The target is an acetyltransferase (GNAT) family protein from *Mobilisporobacter senegalensis*, and the sequence used here may be only one domain of it.

Target: MINKMKNIEIRVGRNGQDSKSASFIYAMSWKQAFRGIFSEKLLESIHTGFWIDTFNHNHKTKKFDIAIISDNGKDFGACGYGYSRDYNSQDYGEITSIYLLEEYWGKEYGKLLVEFMINQLKEKGCSKIHLWVIEENKRARRFYEKYGLVPSGNKKQLEFKGEVVNELEYVYQESGGH

Starting binder, a 67-residue minibinder: MDVEDMSKLLQELKKDPGITPEEREKLEEIEDLLIDVLSGRPKGDIKEVKERIEEARKFLEKLRARR

The predicted pose of the binder on its target:
Amino acid sequence: MINKMKNIEIRVGRNGQDSKSASFIYAMSWKQAFRGIFSEKLLESIHTGFWIDTFNHNHKTKKFDIAIISDNGKDFGACGYGYSRDYNSQDYGEITSIYLLEEYWGKEYGKLLVEFMINQLKEKGCSKIHLWVIEENKRARRFYEKYGLVPSGNKKQLEFKGEVVNELEYVYQESGGH
Amino acid sequence: MDVEDMSKLLQELKKDPGITPEEREKLEEIEDLLIDVLSGRPKGDIKEVKERIEEARKFLEKLRARR
């Protein structure tokens, strides 16, 4: 019997193939994560290439990075990070939502991505880190709370493809004595 | 004209040699806005985003009509 050891790696996306891979993960994850939050019509309009141009632009302009997690070369998760777009200060880092293919849920891989992005943002000089999460996305909110993020009390509305949702700001809070 | 149509028009206008340096700088600002909107991660609240999109739409239409 040949056991193939898991080789979990996280990389920063650099090229068009990385953009294609991340876009596929985002598109598949949206269909699973947002059922009941966005309409079925909206979710069906999100093809696997929906974010390719966005990721290519962010790579070219260096405005946001995409972290991609893989299992022996099979990409299964992705998330974005960079300087916050909401605060006019490079002290603020921002993390986008984490997306994993469904078969990789519940195995702590999201934690690895969060830790990676926090470390990357600290290396960029960010002392404060935040994200926006859709209020109705209870799975994502429980995940972020489990791994050290807390609601700040700030809210905003997002309109996406004609549909409106509320978003809550979560902030990273380091435990004392770390 | 929706945001996807605006993005397509913007890419066409960036290739137009008649675009002044000031207009090109504005097109780059609009491109950043549209990328954020299309990705579902726009800066600011819904009212601010709608205002910036409308301002961008007017600018793109003005340049298109001039061609």
């Amino acid at each position: 019997m040949i056991n193939k050891m898991k080789n979990i790696e996280i990389r920063v996306g650099r090229n068009g193939q990385d953009s294609k891979s991340a876009s596929f993960i985002y598109a598949m994850s949206w269909k699973q994560a947002f059922r009941g939050i966005f309409s079925e019509k909206l979710l069906e309009s999100i093809h696997t290439g929906f974010w390719i141009d966005t990721f290519n632009h962010n790579h070219k302009t260096k405005k946001f990075d995409i972290a991609i997690i893989s299992d022996n070369g099979k990409d299964f998760g992705a998330c974005g990070y960079g300087y916050s777009r909401d605060y006019n200060s490079q002290d603020y880092g921002e993390i986008t939502s984490i997306y994993l293919l469904e078969e990789y849920w519940g195995k702590e891989y999201g934690k690895l991505l969060v830790e990676f992005m926090i470390n990357q943002l600290k290396e960029k000089g960010c002392s404060k880190i935040h994200l926006w999460v859709i209020e109705e996305n209870k799975r994502a909110r429980r995940f972020y709370e489990k791994y050290g993020l807390v609601p700040s009390g700030n809210k905003k509305q997002l309109e996406f493809k004609g549909e409106v949702v509320n978003e809550l700001e979560y902030v990273y809070q380091e435990s004392g004595g770390h | 004209m929706d945001v996807e149509d605006m993005s397509k028009l913007l890419q066409e206008l960036k290739k137009d040699p008649g675009i002044t340096p000031e207009e090109r700088e504005k097109l780059e600002e609009i491109e950043d806005l549209l990328i954020d909107v299309l990705s579902g991660r726009p800066k600011g609240d819904i009212k601010e985003v709608k205002e910036r999109i409308e301002e961008a739409r007017k600018f793109l239409e003005k340049l298109r009509a001039r061609r």

Every structure described below, and every gain, loss or lack of change, is a computational estimate and not a laboratory measurement.

The first variant carried p.Asp32Ser, in the binder's second helix. It came out behind the starting design in the prediction. Asp32 had hydrogen-bonded to the target's His57 and formed a salt bridge with its Lys63. With serine there, the model no longer settled on a confident placement, so there are no new contacts to read. A likely reason is charge: serine is polar but neutral, and cannot pair with a lysine as aspartate does. The starting design stayed the best so far.

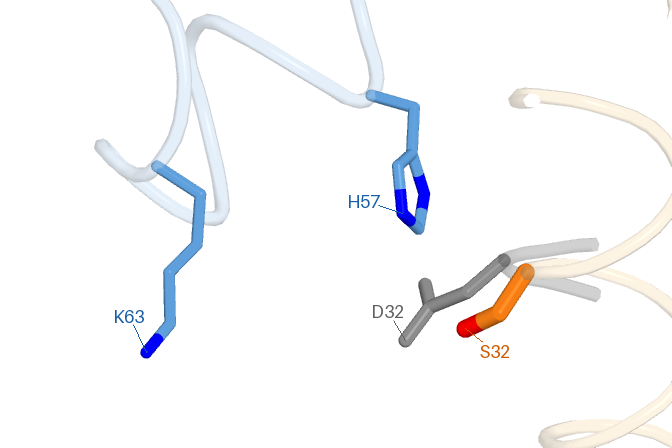
Close-up of p.Asp32Ser with the target's His57 and Lys63; the old side chain is gray, the new one orange and the target's residues blue. Each close-up shows one of several predicted models, with close polar atoms joined by dashes; a bond that most other predictions lack is treated as absent in the text.

The next variant, p.Ile35Tyr, changed a residue one turn further along the same helix. It was predicted to be advantageous and became the best design so far. Ile35 had packed against Thr54 and His57, both on a target helix. Tyr35 kept those two contacts and added one with Asp53. The larger aromatic side chain probably covers more of this surface.

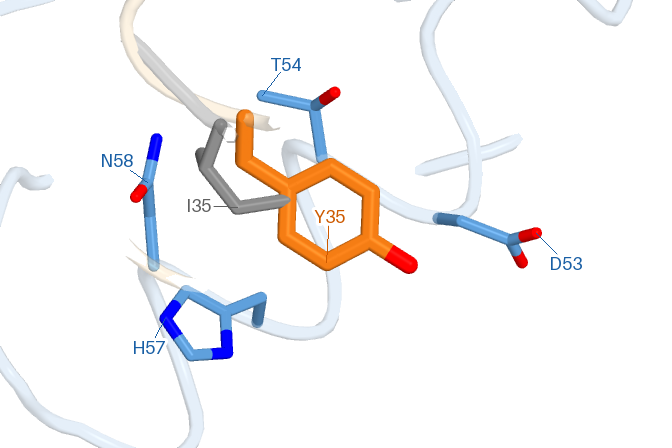
Close-up of p.Ile35Tyr with the target's Asp53, Thr54, His57 and Asn58.

p.Lys50Arg/p.Arg67Gln paired an edit in the third helix with one at the binder's very last residue. The variant scored above the best design so far and replaced it. Position 50 kept its salt bridge with the target's Glu159, as expected when one positive side chain replaces another. Residue 67 had no steady contact with the target before or after, and the nearby Ile46 lost its packing on Gln157. Nothing in these contacts explains the gain, and the two edits were not tested apart.

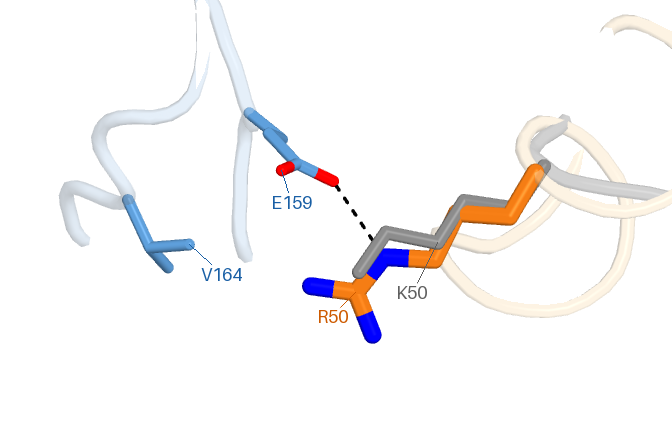
Close-up of p.Lys50Arg with the target's Glu159 and Val164.

p.Tyr35Lys/p.Asp36Gln changed two neighbors in the second helix. The pair was predicted to be strongly damaging, and the best design so far was kept. Tyr35 had been packing on Asp53, Thr54 and His57, while Asp36 formed salt bridges with Lys63 and Arg85. The variant had no reliable predicted placement. Together the edits put a positive charge where an aromatic ring had packed and removed a negative charge facing two basic residues, which may be why it fell so far. How much each contributed is unknown.

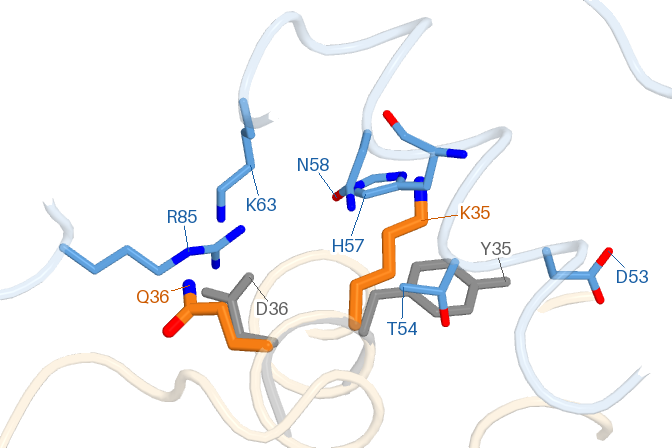
Close-up of p.Tyr35Lys and p.Asp36Gln, laid onto the earlier design's pose, with the target's Asp53, Thr54, His57, Asn58, Lys63 and Arg85.

p.Glu31Phe/p.Lys43His combined an edit in the second helix with one in the loop that follows it. This variant came out far behind in the prediction and was not carried forward. Glu31 had packed on His57, and Lys43 had hydrogen-bonded to Asn88. No confident arrangement was predicted for the variant, so its contacts cannot show which edit did the harm, or how.

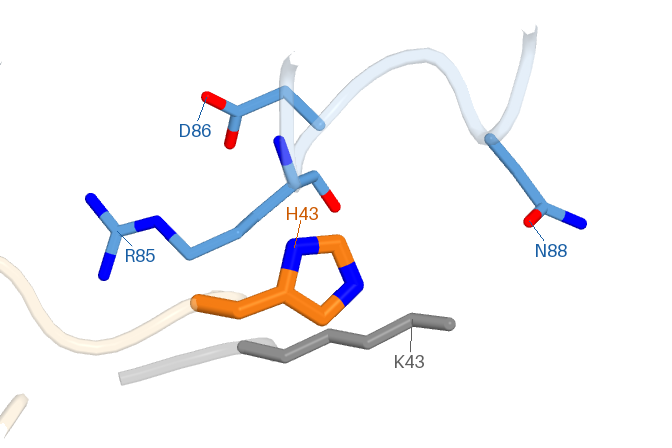
Close-up of p.Lys43His with the target's Arg85, Asp86 and Asn88.

p.Leu33Phe/p.Ile46Val put a larger side chain in the second helix and a slightly smaller one at the start of the third. It was predicted to be beneficial and became the best design so far. Residue 33 made no steady target contact in either form. Position 46 kept its packing on Glu159, gave up Val164 and gained Gln157. Elsewhere, Pro42 now packed on Leu158, while Glu4 exchanged a salt bridge with Lys161 for a hydrogen bond to His47, and Lys43 lost its hydrogen bond to Asn88. With contacts both won and lost, the reason for the gain remains open.

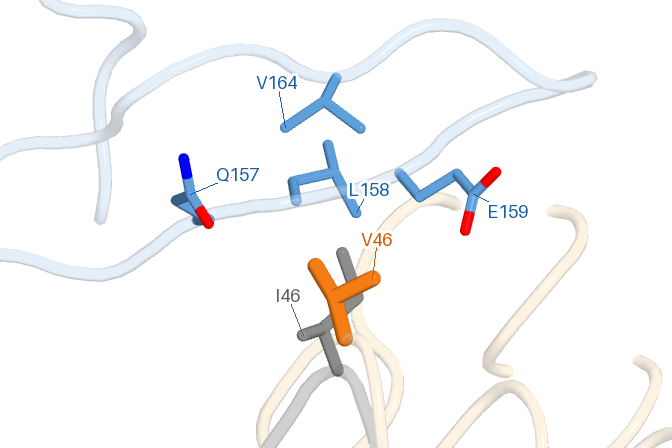
Close-up of p.Ile46Val with the target's Gln157, Leu158, Glu159 and Val164.

p.Arg41Asn was a single edit in the loop between the second and third helices. It scored below the best design so far, which stayed in place. Arg41 had packed on the target's Arg85, an uncomfortable neighbor of like charge, but had also formed a salt bridge with Glu94. Asn41 kept only the packing on Arg85. Losing the charge pair with Glu94 may have cost more than easing the repulsion gained.

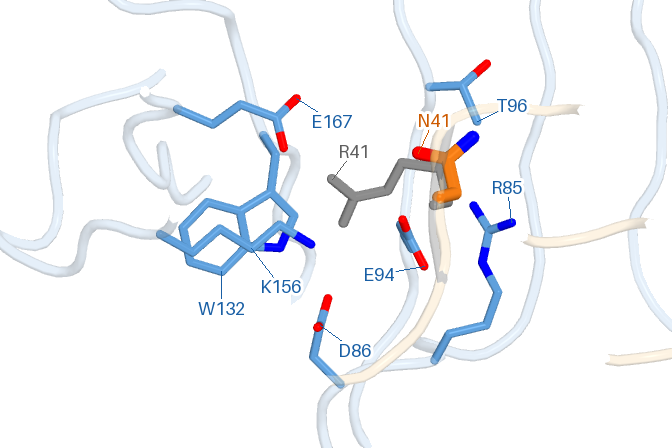
Close-up of p.Arg41Asn with the target's Arg85, Asp86, Glu94, Thr96, Trp132, Lys156 and Glu167.

p.Leu10Val/p.Tyr35Val/p.Arg41Asn brought the same loop edit back with two others, one in the first helix and one in the second. This time the variant was predicted to be advantageous, and it became the best design so far. Val35 still packed on Thr54 and His57 but no longer reached Asp53, and residue 10 had no steady target contact in either form. Asn41 now hydrogen-bonded to Arg85 through both its side chain and its backbone. Ser39 regained a backbone hydrogen bond to Trp51 and packing on Thr54, and the backbone of Pro42 bonded to Lys156; in exchange, Glu4 and Leu38 lost contacts with Phe50. Since p.Arg41Asn alone had fallen behind, its effect seems to depend on its surroundings, though which companion mattered was not isolated.

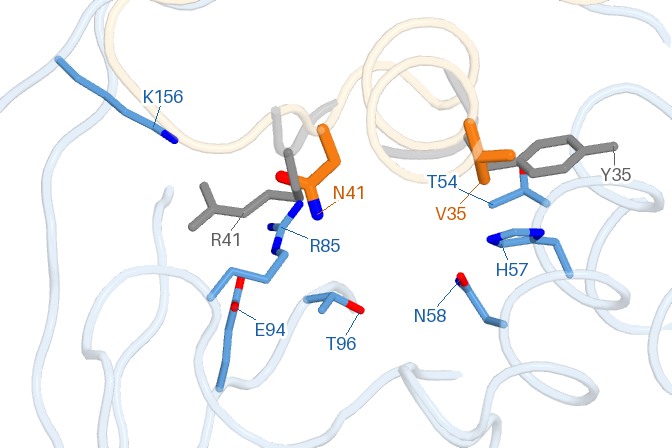
Close-up of p.Arg41Asn and p.Tyr35Val with the target's Thr54, His57, Asn58, Arg85, Glu94, Thr96 and Lys156.

p.Val35Ser/p.Pro42Leu changed the second helix and the loop. The variant was predicted to be strongly deleterious and was dropped. Val35 had packed on Thr54 and His57; Pro42 had packed on Leu158 and bonded to Lys156 through its backbone. The variant's placement was too uncertain to compare contacts. Serine offers little nonpolar surface, a plausible part of the problem, but the proline edit may share the blame.

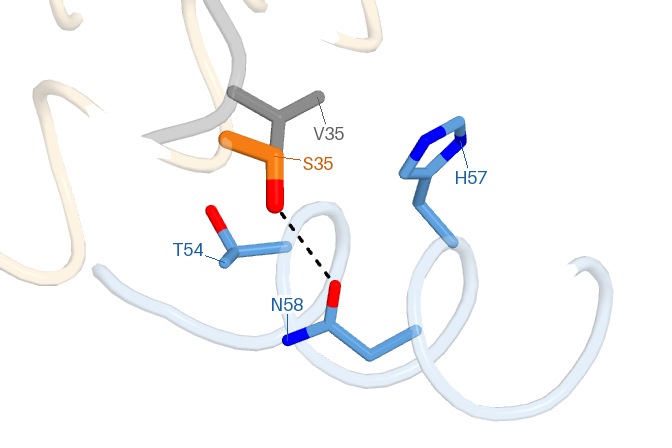
Close-up of p.Val35Ser with the target's Thr54, His57 and Asn58.

p.Leu38Gly removed a whole side chain from the second helix. It came out behind in the prediction, so the best design so far did not change. Both residues came only marginally near Phe50 and Phe160, so the contacts do not explain the drop. Glycine makes helices more flexible, which could be the cause.

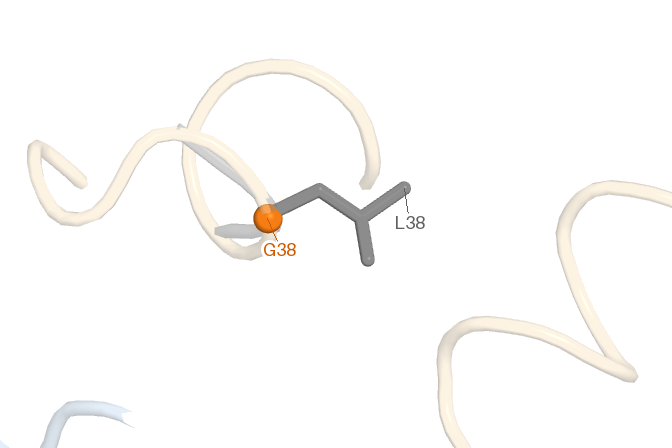
Close-up of p.Leu38Gly, with no target residue close enough to be drawn.

p.Val37Ile/p.Arg50Ala made a small change in the second helix and a drastic one in the third. The variant scored far below the best design so far and was set aside. Val37 had hardly met the target, at Phe160, whereas Arg50 had held a salt bridge with Glu159. The model gave no dependable pose for the variant. Alanine cannot form that charge pair, so its loss is a reasonable suspect, though the edits came together.

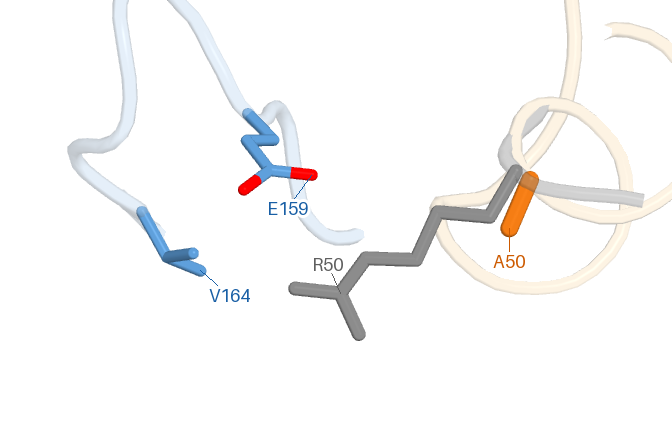
Close-up of p.Arg50Ala, laid onto the earlier design's pose, with the target's Glu159 and Val164.

p.Val35Asn/p.Asn41Trp put a polar residue in the helix and a large aromatic one in the loop. It was predicted to be highly damaging and went no further. Asn35 still packed on Thr54 and His57, and even hydrogen-bonded to Thr54. Trp41 packed on Arg85 and Thr96 but lost the side-chain hydrogen bond to Arg85. Around them, Asp36 lost its salt bridge with Arg85, and Ser39 lost both its backbone bond to Trp51 and its packing on Thr54. The bulky tryptophan may have disturbed these neighbors, but the pairing leaves that unproven.

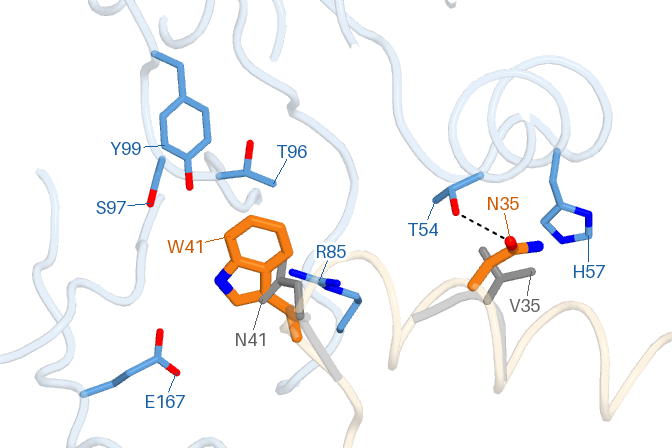
Close-up of p.Asn41Trp and p.Val35Asn with the target's Thr54, His57, Arg85, Thr96, Ser97, Tyr99 and Glu167.

p.Glu31Pro/p.Leu38Met altered two places in the second helix. The variant came out far behind, leaving the best design so far unchanged. Pro31 still packed on His57, and Met38 gained packing on Phe50 and Trp51 plus a backbone hydrogen bond to Trp51. Yet the binder's whole pose shifted, and Ser39 and Asn41 lost backbone bonds to Trp51 and Arg85. Proline fits poorly inside a helix, which may explain the shift better than the methionine does.

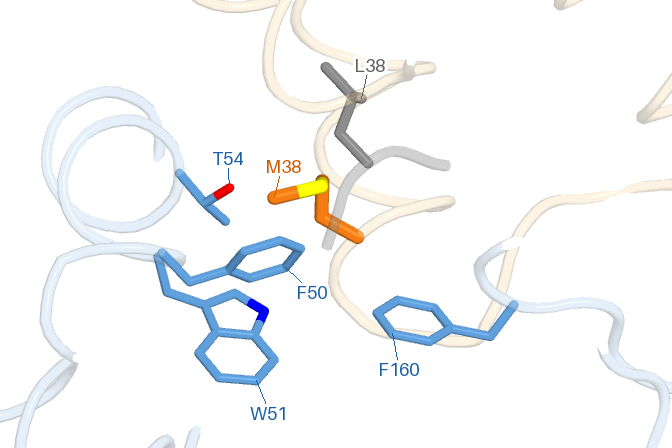
Close-up of p.Leu38Met with the target's Phe50, Trp51, Thr54 and Phe160.

p.Ser39Asn/p.Val46Arg changed the end of the second helix and the start of the third. It was predicted to be severely deleterious and was not kept. Ser39 had packed on Thr54 with its backbone bonded to Trp51; Val46 had packed on Gln157 and Glu159 and shared a backbone-to-backbone bond with Gln157. The variant yielded no trustworthy pose. Both replacements are larger, and crowding at these close contacts is one possible reason.

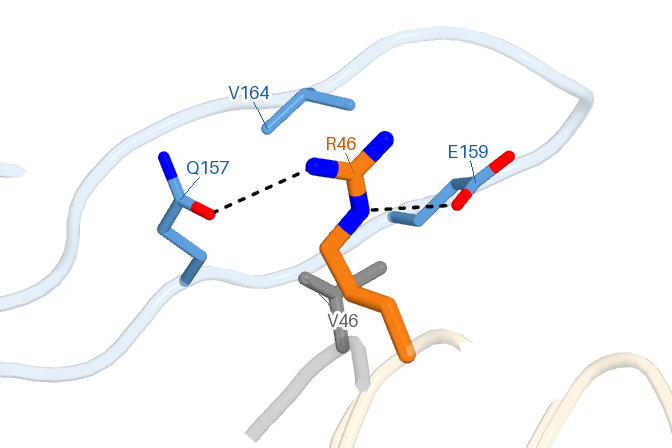
Close-up of p.Val46Arg with the target's Gln157, Glu159 and Val164.

p.Ser39Leu/p.Asn41Ser/p.Asp45Asn made one edit at the end of the helix and two in the loop. The variant scored below the best design so far, which was retained. Leu39 packed on Thr54 and Phe64 but lost the backbone bond to Trp51. Ser41 left Arg85 for Trp132, Lys156 and Glu167. Asn45 lost steady contact, including Asp45's side-chain bond to the backbone of Gln157, and Asp32 lost its salt bridge with Lys63. The new contacts apparently did not make up for the old ones, and no single edit can be blamed.

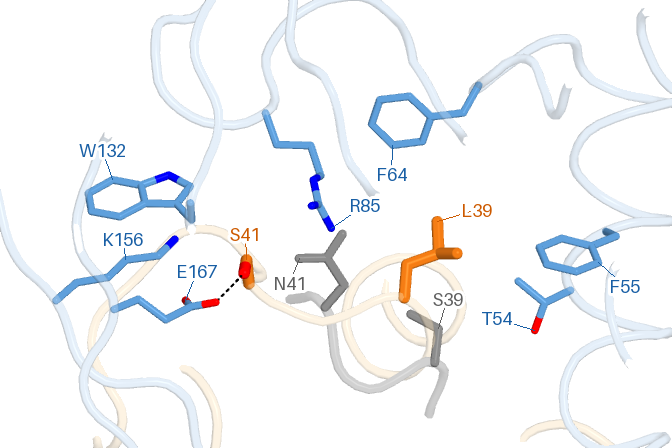
Close-up of p.Ser39Leu and p.Asn41Ser with the target's Thr54, Phe55, Phe64, Arg85, Trp132, Lys156 and Glu167.

p.Pro42Ala/p.Arg50Asn trimmed the loop proline and replaced the third helix's arginine with a neutral residue. It was predicted to be strongly damaging. Pro42 had packed on Leu158 and Arg50 had paired with Glu159, but no confident placement of the variant was available for comparison. As with alanine at position 50, asparagine has no positive charge to offer Glu159, which may account for part of the loss.

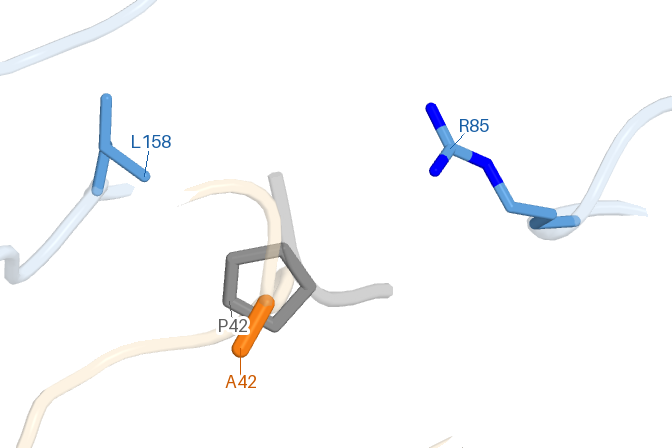
Close-up of p.Pro42Ala with the target's Arg85 and Leu158.

The overall best is therefore the variant that introduced Val10, Val35 and Asn41, on top of the earlier Phe33, Val46, Arg50 and Gln67. It is predicted to be far better than the starting design.

Final binder: MDVEDMSKLVQELKKDPGITPEEREKLEEIEDFLVDVLSGNPKGDVKEVRERIEEARKFLEKLRARQ

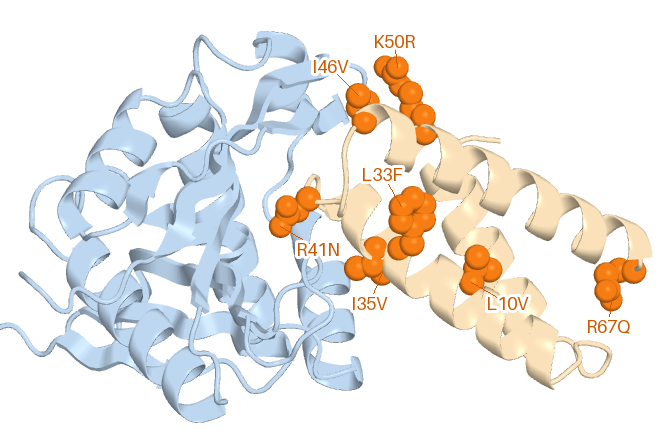
The whole final complex, with the target pale blue, the binder pale orange and the side chains that differ from the start shown as orange spheres.

Taken together, the predictions favor a binder whose second helix lies along the target's Thr54 and His57 with a negative edge toward Lys63 and Arg85. Position 32 wants aspartate, the one lesson here resting on a single edit with a clear loss of charge. Aspartate at 36 fits the same pattern, though it was only changed alongside Tyr35. Position 35 favors a nonpolar or aromatic side chain: isoleucine, tyrosine and valine all appeared in designs that held up, while lysine, serine and asparagine appeared only in variants that fell far behind, always with another edit.

At the end of that helix, a small serine at 39 lets the backbone meet Trp51; asparagine and leucine both came in losing combinations. Leucine at 38 is worth keeping even though it touches little, since glycine alone was predicted to hurt. In the loop, asparagine at 41 suits Arg85 in the final setting but not in every one, and proline at 42 and aspartate at 45 are best left alone, with the caution that neither was tested by itself. In the third helix, position 46 favors a modest nonpolar residue beside Gln157 and Glu159, and position 50 a positive one to pair with Glu159.

What to avoid, as far as these predictions go, is losing charges that face an opposite charge, putting polar or charged groups where position 35 packs, and placing proline within the second helix. New contacts alone are a poor guide: several variants gained some and still fell behind.